Designing an antibody Fv against a YpoC family protein

The starting design is an antibody Fv that sits across a helix and the adjoining loop of a YpoC family protein from Bacillales. All structures and binding effects described here are computed, not measured.

Target sequence: MIAVNKQLISQIAVDDWYAKWDKLSSQIHEAHATRNGQAGQFMLEGIAHFIDFLCKASEIERYDAQQSYELLPLNSGERLAFVQGNPAQYASYRQLDELYKETKKRCARLRI

Starting design: VH: EVKLLESGGGLVQPGGSLKLSCAASGFTFRNSFMNWVRQAPGKGLEWIGEIEPDGTTTNYTPSLKDKFIISRDNAKNTLYLQMIKVRSEDTALYYCVRIPLRLTERPSWGQGTLVTVSA VL: QAVVTQESALTTSPGETVTLTCRSSTGDVRFAYRTNWVQEKPDHLFTGLIGGTGTRYPGVPARFSGSLIGDKAALTITGAQTEDEAIYFCALFYLPHMVFGGGTKLTVL

Co-folded model of the target and the binder:
């Protein structure tokens, strides 16, 4: 299991990270509601932002779906693969939103 | 210390095939992603692809997917590159590269093996 | 697939600070996840300098640093030395692929 560096998941760091997702998720929700075709592009940005945080906090070169990560929720490998393969689908947006929320909560538990 | 030694390069005619090898030591080969990278004369670097530790998955640069087969033999600590129906633009130095997952370990490059495609 | 662009050549002098940049055709390099920097010296001697965008690998001189500057990745050499004359490649991890830039030839005086 790849460990998280607890110094890199402070409340301030996690809140700053999550704030960008709050903005992106509102844009993705609106893109689906108005069918403006932009959901996929915002989702790619949200996926990259999620993976970047994982790599920074775990001090690794890149995401490897075969690895187990202390930072990530259960079944994250399969959940991320689904999201990455289908970024324009509404179901992928909901799944990524769940991953963000669960990971934020997990960071709070790991800090203690 | 990590050591990567490529071999099997040489002169090959267009339309021919060639299999390159990379002998690895100094790390747990069966736990490592392995990569092939090439450099044509006077040109930059081109990533060919990678193979997962257990050999079940390979990833290639899309334009090169039908030209190369990456494989590994974990019992022999050896990485392979099969070249298929080579063309003159495949003339290059071919490098075996290990990029560790953790940032506390330095990437390792082999010395390269030269493939020359000439009529 | 993304095209990764670097300056073809830069010239600096010993003691100067020089910054090499790396840009993706998809725009913002932050979408490529992580950036690596590799130094090539004669005869095809490749040395990893920076991984994870900003982390110096063990043994790399402190004058080398990696960062993001706007929508580009950057390698900065603070106080360039004559032995820093080399070709520098950036590599972007575009999951599941990796893409190299064209390389920057750095001349030190």
């Amino acid at each position: 299991m790849i460990a998280v560096n607890k110094q890199l998941i402070s409340q301030i760091a996690v809140d700053d990270w999550y704030a960008k997702w709050d903005k992106l998720s509102s844009q993705i929700h609106e893109a689906h509601a108005t069918r403006n075709g932009q959901a996929g592009q915002f989702m790619l940005e949200g996926i990259a932002h999620f993976i970047d945080f994982l790599c920074k906090a775990s001090e690794i070169e890149r995401y490897d779906a075969q690895q187990s990560y202390e930072l990530l929720p259960l079944n994250s490998g399969e959940r991320l693969a689904f999201v990455q393969g289908n970024p324009a689908q509404y179901a992928s947006y909901r799944q990524l939103d769940e991953l963000y929320k669960e990971t934020k909560k997990r960071c709070a538990r790991l800090r203690i | 210390e990590v050591k990567l030694l490529e071999s099997g390069g040489g002169l090959v005619q267009p339309g021919g095939s060639l299999k390159l090898s990379c002998a690895a030591s100094g790390f747990t080969f069966r736990n490592s992603f392995m990569n092939w990278v090439r450099q044509a004369p006077g040109k930059g670097l081109e990533w060919i692809g990678e193979i997962e530790p257990d050999g079940t998955t390979t990833n290639y640069t899309p334009s090169l997917k039908d030209k190369f087969i990456i494989s590994r033999d974990n019992a022999k600590n050896t990485l392979y590159l099969q070249m298929i129906k080579v063309r003159s633009e495949d003339t290059a130095l071919y490098y075996c590269v290990r990029i560790p997952l953790r940032l506390t370990e330095r990437p390792s490059w082999g010395q390269g093996t030269l493939v020359t495609v000439s009529a | 697939q993304a095209v990764v662009t670097q300056e073809s050549a830069l010239t600096t002098s010993p003691g100067e600070t020089v910054t090499l940049t790396c840009r993706s055709s998809t725009g913002d390099v932050r979408f490529a996840y992580r950036t690596n920097w590799v130094q090539e010296k004669p005869d095809h001697l490749f040395t990893g300098l920076i991984g994870g965008t900003g982390t110096r690998y063990p043994g790399v001189p402190a004058r080398f640093s990696g960062s993001l500057i706007g929508d580009k990745a950057a390698l900065t050499i603070t106080g360039a030395q004559t032995e820093d004359e080399a070709i520098y490649f950036c590599a972007l991890f575009y999951l599941p692929h990796m893409v190299f830039g064209g390389g920057t030839k750095l001349t030190v005086l």

Numbering is sequential along each chain. The heavy-chain CDR3 lies along target Glu59 to Arg62, and heavy-chain Glu50 forms a salt bridge with target Arg62. Light-chain Asn36, Gly52 and Tyr57 hydrogen-bond to target Glu61, while the light-chain CDR1 meets the helix around target Asp52. Each trial modifies, and is compared with, the best design so far, called the template.

1. Light-chain R34W replaces an arginine that forms a salt bridge with target Asp52 and rests against Cys55. The replacement is predicted to be neutral, and the template stays. Tryptophan finds no consistent contact and the Fv sits differently, so this tie says little about arginine's value in the original orientation.

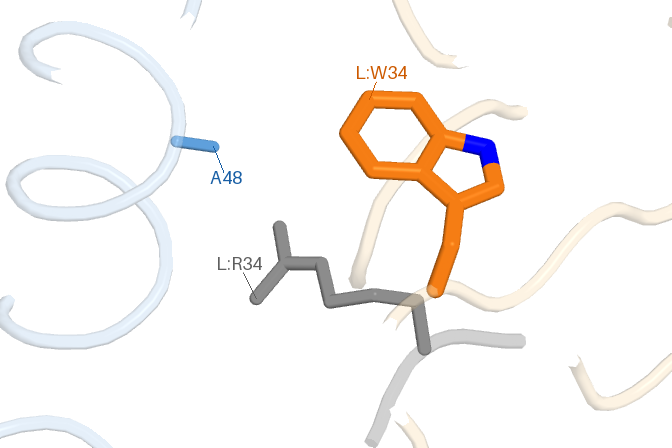
Light-chain R34W near target Ala48, with the earlier binder superposed on the new pose (old side chain gray, new orange, target residues blue). Each close-up shows one of several predicted models, with close polar atoms joined by dashes; the description keeps to bonds found in a majority of the models.

2. In heavy-chain L101F + light-chain Y33D, the outgoing leucine touches target Ile2, Ile60, Arg62 and Gln67 and shares a backbone hydrogen bond with Glu61. The tyrosine covers target Ala48 and Ile51. The pair is predicted to impair binding and is dropped. The variant cannot be placed reliably. Crowding by phenylalanine or a charge beside a nonpolar patch could be responsible.

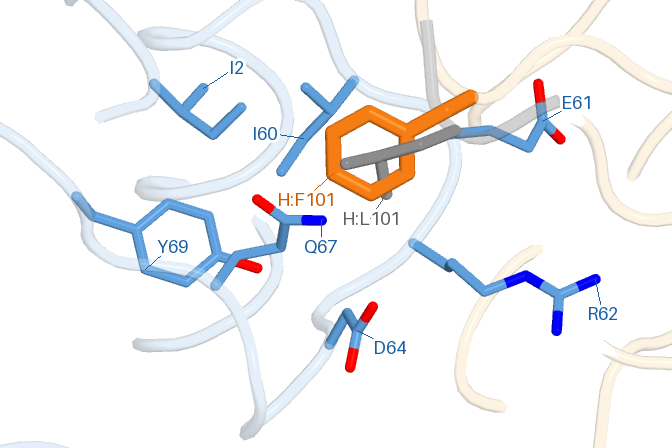
Heavy-chain L101F with target Ile2, Ile60, Arg62 and Gln67.

3. This trial makes heavy-chain L103I + light-chain A32P + light-chain F93I. The leucine lies along target Glu59 to Glu61, the alanine has no regular partner, and the phenylalanine meets target Arg62. The variant comes out ahead in the prediction and becomes the template. Heavy-chain Ile103 keeps the loop contacts and adds a backbone hydrogen bond to target Glu59, while the new light-chain residues only graze the surface. Light-chain Arg34 now also reaches target Lys56 and the Glu61 backbone. Closer seating may explain the gain, but no single replacement can be credited.

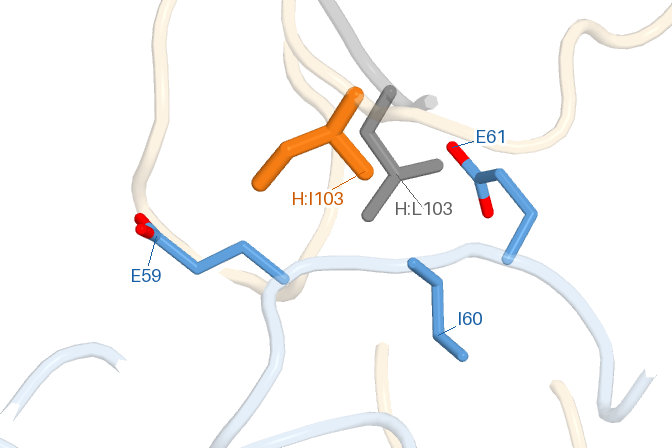
Heavy-chain L103I beside target Glu59, Ile60 and Glu61.

4. Light-chain F31L exchanges a ring, now resting on target His49, for a smaller hydrophobic group. Predicted binding is about the same, and the template is retained. Leucine touches target Lys20, and the backbone of light-chain Pro96 gains a hydrogen bond to target Arg62. The ring appears dispensable.

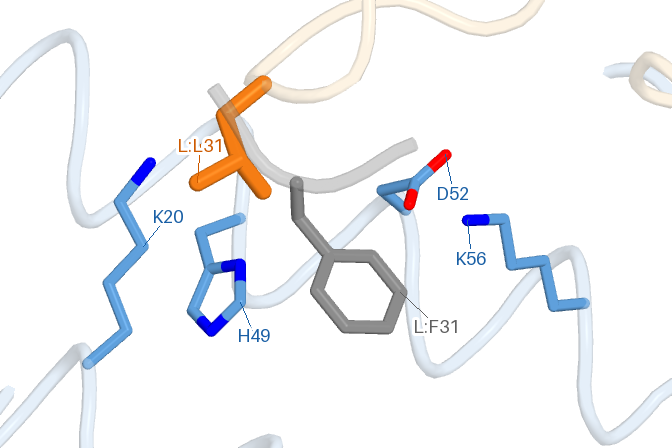
Light-chain F31L among target Lys20, His49, Asp52 and Lys56.

5. Light-chain F31S puts a small polar residue in place of the same ring on target His49. The modelled interaction gets much stronger, making this the template. Serine hydrogen-bonds to target His49 and Asp52, and through its backbone to Lys20. Other contacts shift: light-chain Pro32 settles on target Ala48, and heavy-chain Asp54 loses a bond to target Gln66. This lone replacement accounts for the gain, probably because a compact hydroxyl group satisfies polar partners that phenylalanine and leucine cannot.

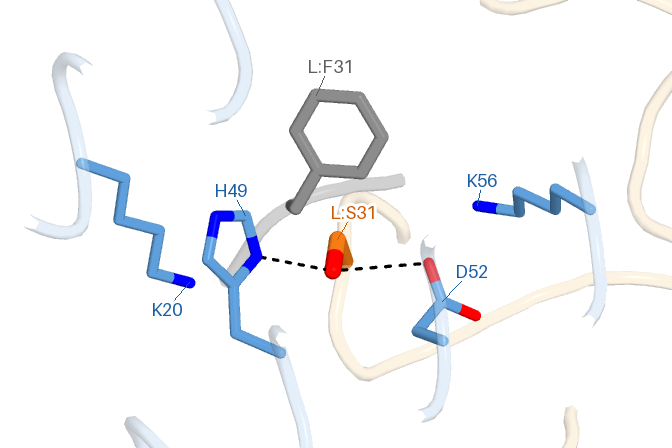
Light-chain F31S among target Lys20, His49, Asp52 and Lys56.

6. Heavy-chain L101P + light-chain Y57K + light-chain Y94L alters the leucine on target Ile60, Arg62 and Gln67, a tyrosine bonded to target Glu61, and a tyrosine touching target Ala48. The variant is predicted to bind much worse and is discarded. Proline keeps only the backbone bond to target Glu61, lysine forms a salt bridge with that glutamate, and the new leucine has no lasting contact. Lost packing seems to outweigh any benefit from the charge pair.

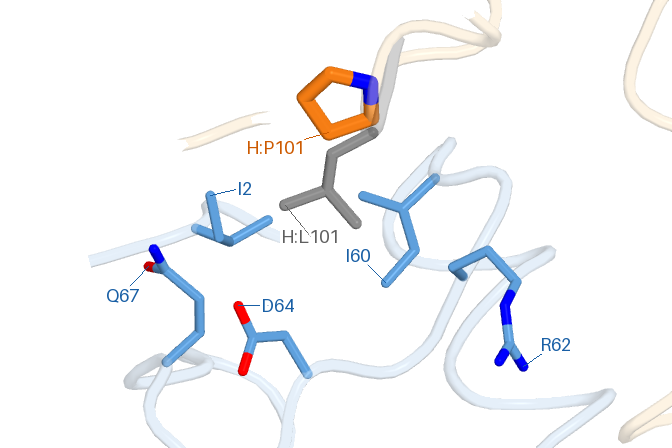
Heavy-chain L101P with target Ile60, Arg62 and Gln67.

7. Heavy-chain E50G + heavy-chain R102G + light-chain Y33R replaces the glutamate paired with target Arg62, an arginine skimming target Met1, Ile2, Glu59 and Ile60, and a tyrosine now just brushing target Asp52 and Lys56. The set is predicted to be strongly deleterious and is not kept. No dependable placement emerges. Removing the salt bridge is one plausible cause, though the glycines could also loosen the binder.

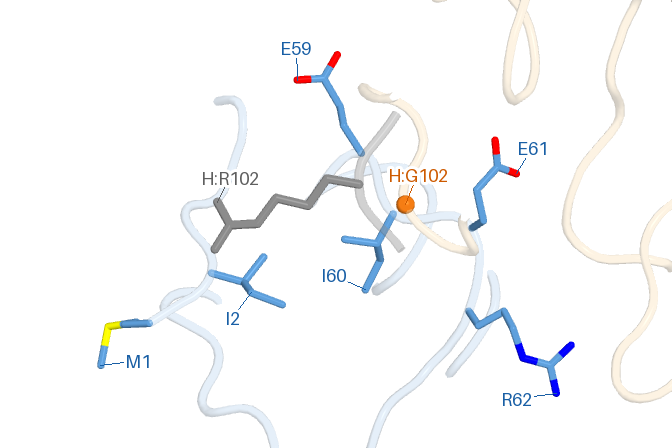
Heavy-chain R102G superposed on the template's pose, near target Met1, Ile2, Glu59 and Ile60.

8. In heavy-chain F33I + heavy-chain L101Q + light-chain T55H, the original phenylalanine touches target Arg62, the leucine Ile60, Arg62 and Gln67, and the threonine Glu59. This variant falls far behind in the prediction and is dropped. Isoleucine still meets target Arg62, but glutamine retains only the backbone bond and histidine scarcely reaches target Glu59. Light-chain Asn36 also loses its bond to target Glu61. As with proline, losing the leucine's packing is a likely contributor.

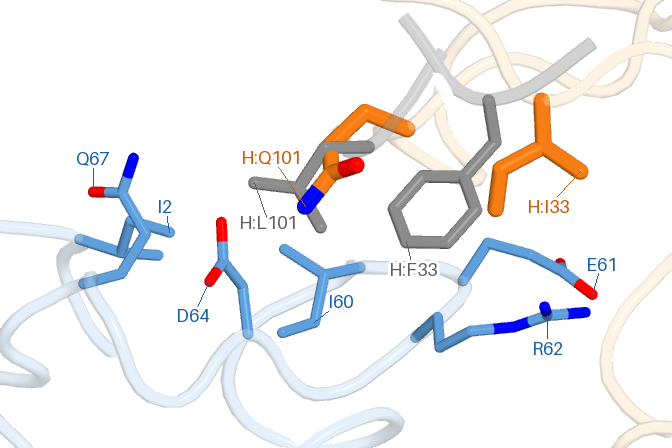
Heavy-chain L101Q + heavy-chain F33I with target Ile60, Glu61, Arg62 and Gln67.

9. Heavy-chain T58A + heavy-chain R102L + light-chain I93F changes a threonine and an isoleucine that lack regular contacts, plus the arginine skimming the target's N-terminus and loop. The modelled interaction gets much weaker, so the template stands. The restored phenylalanine meets target Arg62 and leucine grazes the loop, but light-chain Ser31 loses its bonds to target Lys20 and Asp52. The replacements may therefore act indirectly, by shifting the light chain on the helix.

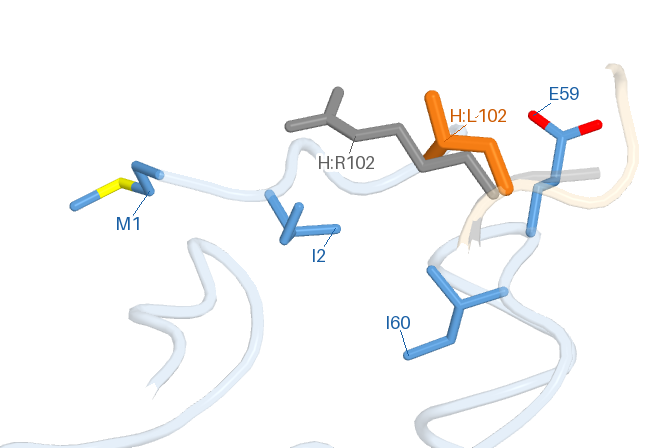
Heavy-chain R102L near target Met1, Ile2, Glu59 and Ile60.

10. Heavy-chain R102I + light-chain P32G + light-chain T53Y replaces that same arginine, the proline on target Ala48, and a threonine at the edge of target Lys56. The combination is predicted to impair binding severely and is set aside. Its placement is too uncertain for contacts to explain the result, although glycine would be expected to make the light-chain CDR1 more flexible.

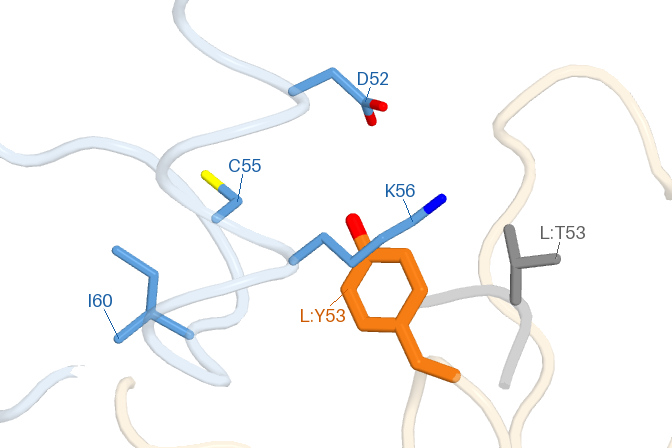
Light-chain T53Y near target Asp52, Cys55, Lys56 and Ile60.

11. The trial combines heavy-chain L101F + light-chain R34H + light-chain N36L. All three original residues hydrogen-bond to target Glu61, while the leucine also lies against the surrounding loop and the arginine against target Cys55. The variant is predicted to bind far worse and is rejected. It has no well-defined position on the target. Disrupted bonding around target Glu61 is a reasonable guess, since a leucine side chain cannot replace asparagine's hydrogen bond.

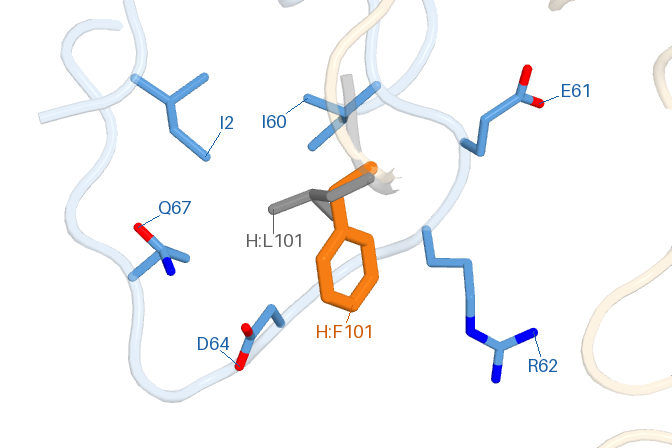
Heavy-chain L101F superposed on the template's pose, with target Ile60, Glu61, Arg62 and Gln67.

12. Heavy-chain I103L + light-chain P96G restores leucine where isoleucine lies along target Glu59 to Glu61, and removes a proline that brushes target Arg62. The pair is predicted to be beneficial and is carried forward as the template. Leucine keeps isoleucine's contacts, including the backbone bond, and glycine has no consistent partner. Heavy-chain Phe33, Glu50 and Leu101 gain packing against target Asp64, Arg62 and Ile2 respectively, while some light-chain packing is lost. Glycine may let the Fv settle toward the heavy chain, but its effect is not isolated.

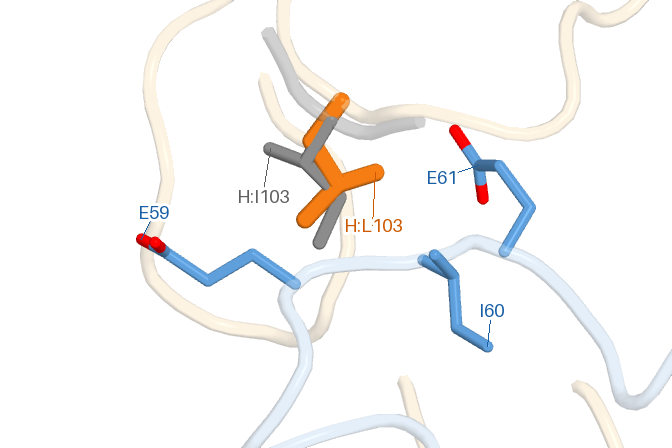
Heavy-chain I103L beside target Glu59, Ile60 and Glu61.

13. Heavy-chain I99G + light-chain I93L changes two isoleucines, the first resting against target Glu61 and the second only just reaching it. The variant comes out behind in the prediction and is not adopted. Leucine behaves much like its predecessor, whereas glycine gives up the packing on target Glu61 and merely grazes Arg62. Removing this side chain probably leaves a gap beside the loop.

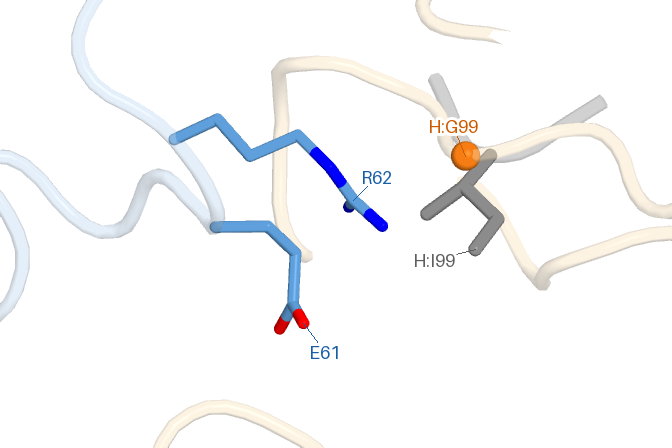
Heavy-chain I99G beside target Glu61 and Arg62.

14. In light-chain R34S + light-chain G54S, the glycine has no regular contact. The arginine pairs with target Asp52, lies against Cys55 and Lys56, and bonds to the Glu61 backbone. The modelled interaction gets weaker, leaving the template unchanged. Light-chain Ser34 only brushes target Asp52 and Lys56, and the other serine finds no partner. Serine is probably too short to span helix and loop.

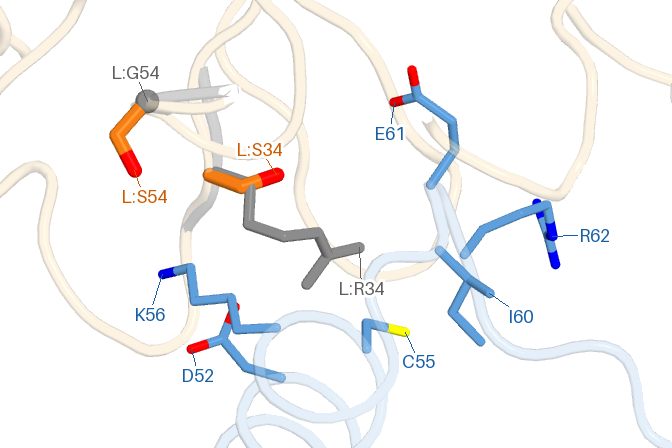
Light-chain R34S + light-chain G54S with target Asp52, Cys55, Lys56 and Glu61.

15. Light-chain S31D + light-chain R34N replaces both the serine bonded to target Lys20, His49 and Asp52 and the arginine linking helix and loop. The pair is predicted to be highly deleterious and is discarded. Aspartate forms a salt bridge with target Lys20, and asparagine bonds to the backbone of target Ile60 and Glu61. Neither engages target Asp52, which loses its positive partner and may be repelled by the new carboxylate.

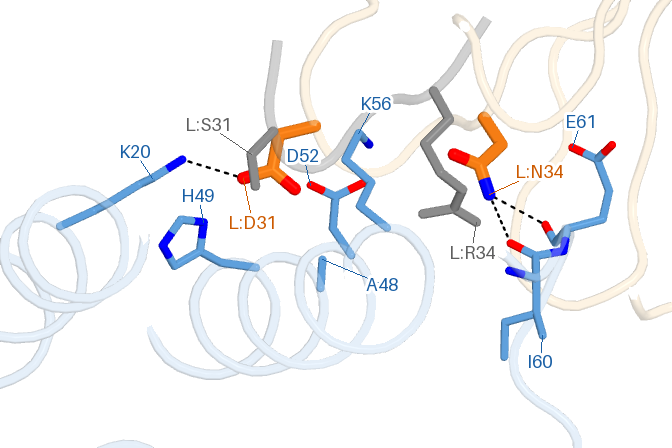
Light-chain S31D + light-chain R34N with target Lys20, His49, Asp52, Ile60 and Glu61.

16. Heavy-chain I99S + light-chain T55L + light-chain L95Y alters the isoleucine on target Glu61, a threonine grazing target Glu59, and a leucine on target Ala48 and Ile51. The variant is predicted to bind worse and is dropped. Tyrosine keeps the helix contacts, adds target Ile47 and bonds to Gln84, but serine and the new leucine hardly reach the loop. As in trial 13, shrinking heavy-chain Ile99 may be the cost.

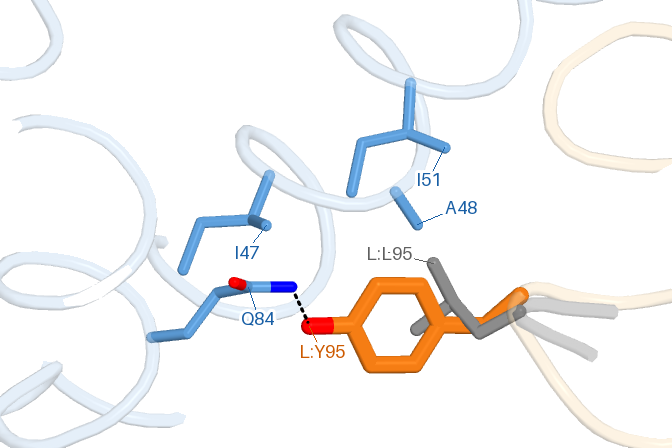
Light-chain L95Y with target Ile47, Ala48, Ile51 and Gln84.

17. Heavy-chain R102L + light-chain R34S removes two arginines, one skimming the target's N-terminus and loop, the other linking target Asp52 to the Glu61 backbone. The result lands far behind in the prediction and is not kept. Both new residues make only glancing contacts. The drop exceeds that in trial 14, so the heavy-chain arginine may matter, perhaps through its charge near the acidic loop.

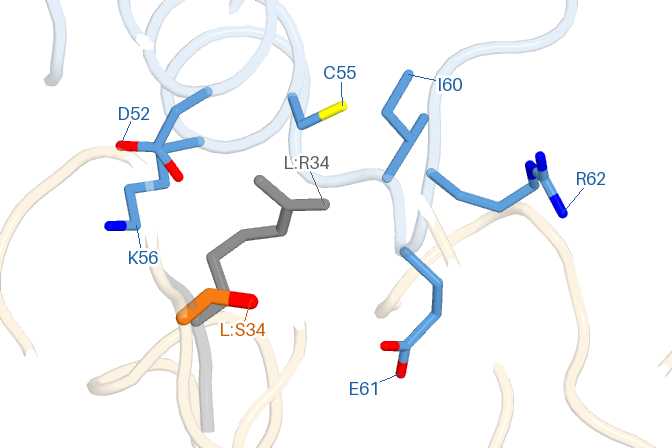
Light-chain R34S with target Asp52, Cys55, Lys56 and Glu61.

18. Light-chain R34Y puts an aromatic ring in place of the arginine contacting target Asp52, Cys55, Lys56 and Glu61. This replacement is predicted to impair binding greatly, and the template stays. The variant cannot be positioned with confidence. Tyrosine presumably lacks the charge and flexible reach this orientation needs, while tryptophan's tie in trial 1 involves an earlier template and a different orientation.

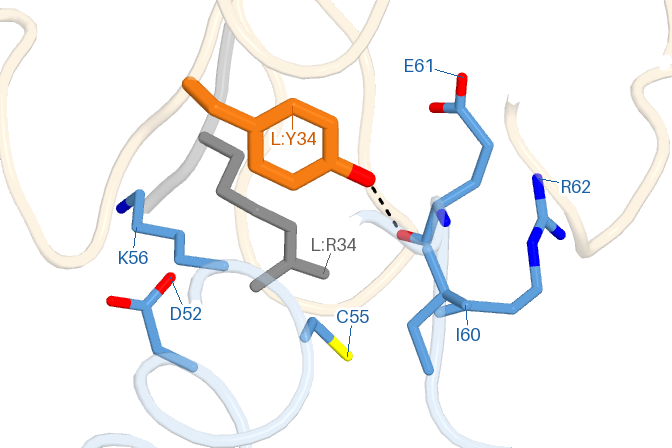
Light-chain R34Y with target Asp52, Cys55, Lys56 and Glu61.

The best design overall comes from trial 12. It has a confidently modelled interface and is predicted to bind far better than the start. It carries F31S + A32P + F93I + P96G in the light chain, with the heavy chain back at its original sequence.

Final design: VH: EVKLLESGGGLVQPGGSLKLSCAASGFTFRNSFMNWVRQAPGKGLEWIGEIEPDGTTTNYTPSLKDKFIISRDNAKNTLYLQMIKVRSEDTALYYCVRIPLRLTERPSWGQGTLVTVSA VL: QAVVTQESALTTSPGETVTLTCRSSTGDVRSPYRTNWVQEKPDHLFTGLIGGTGTRYPGVPARFSGSLIGDKAALTITGAQTEDEAIYFCALIYLGHMVFGGGTKLTVL

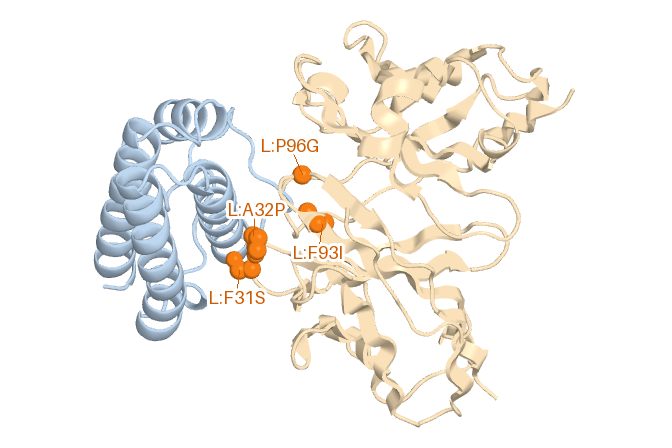
The final complex, with the target pale blue, the binder pale orange and side chains that differ from the start as orange spheres.

On the target's helix, the predictions favor a small, uncharged hydrogen-bonding residue at light-chain position 31, where serine engages target Lys20, His49 and Asp52. They also favor a long, positive side chain at light-chain position 34, where arginine links target Asp52 to the Glu61 backbone. Light-chain Pro32, Tyr94 and Leu95 cover the nonpolar patch around target Ala48.

On the target's loop, the predictions favor aliphatic packing from heavy-chain Ile99, Leu101 and either leucine or isoleucine at 103, with backbone hydrogen bonds to target Glu59 and Glu61. The favored designs also keep the hydrogen-bond donors light-chain Asn36 and Tyr57 for target Glu61, and the acidic heavy-chain Glu50 and hydrophobic Phe33 for target Arg62.

The predictions argue against a bulky hydrophobic residue at light-chain position 31 and against replacing light-chain Arg34 in this orientation. More tentatively, because the evidence comes from combined replacements, they disfavor an acidic residue at light-chain position 31, shrinking heavy-chain Ile99, and exchanging heavy-chain Leu101 or Arg102.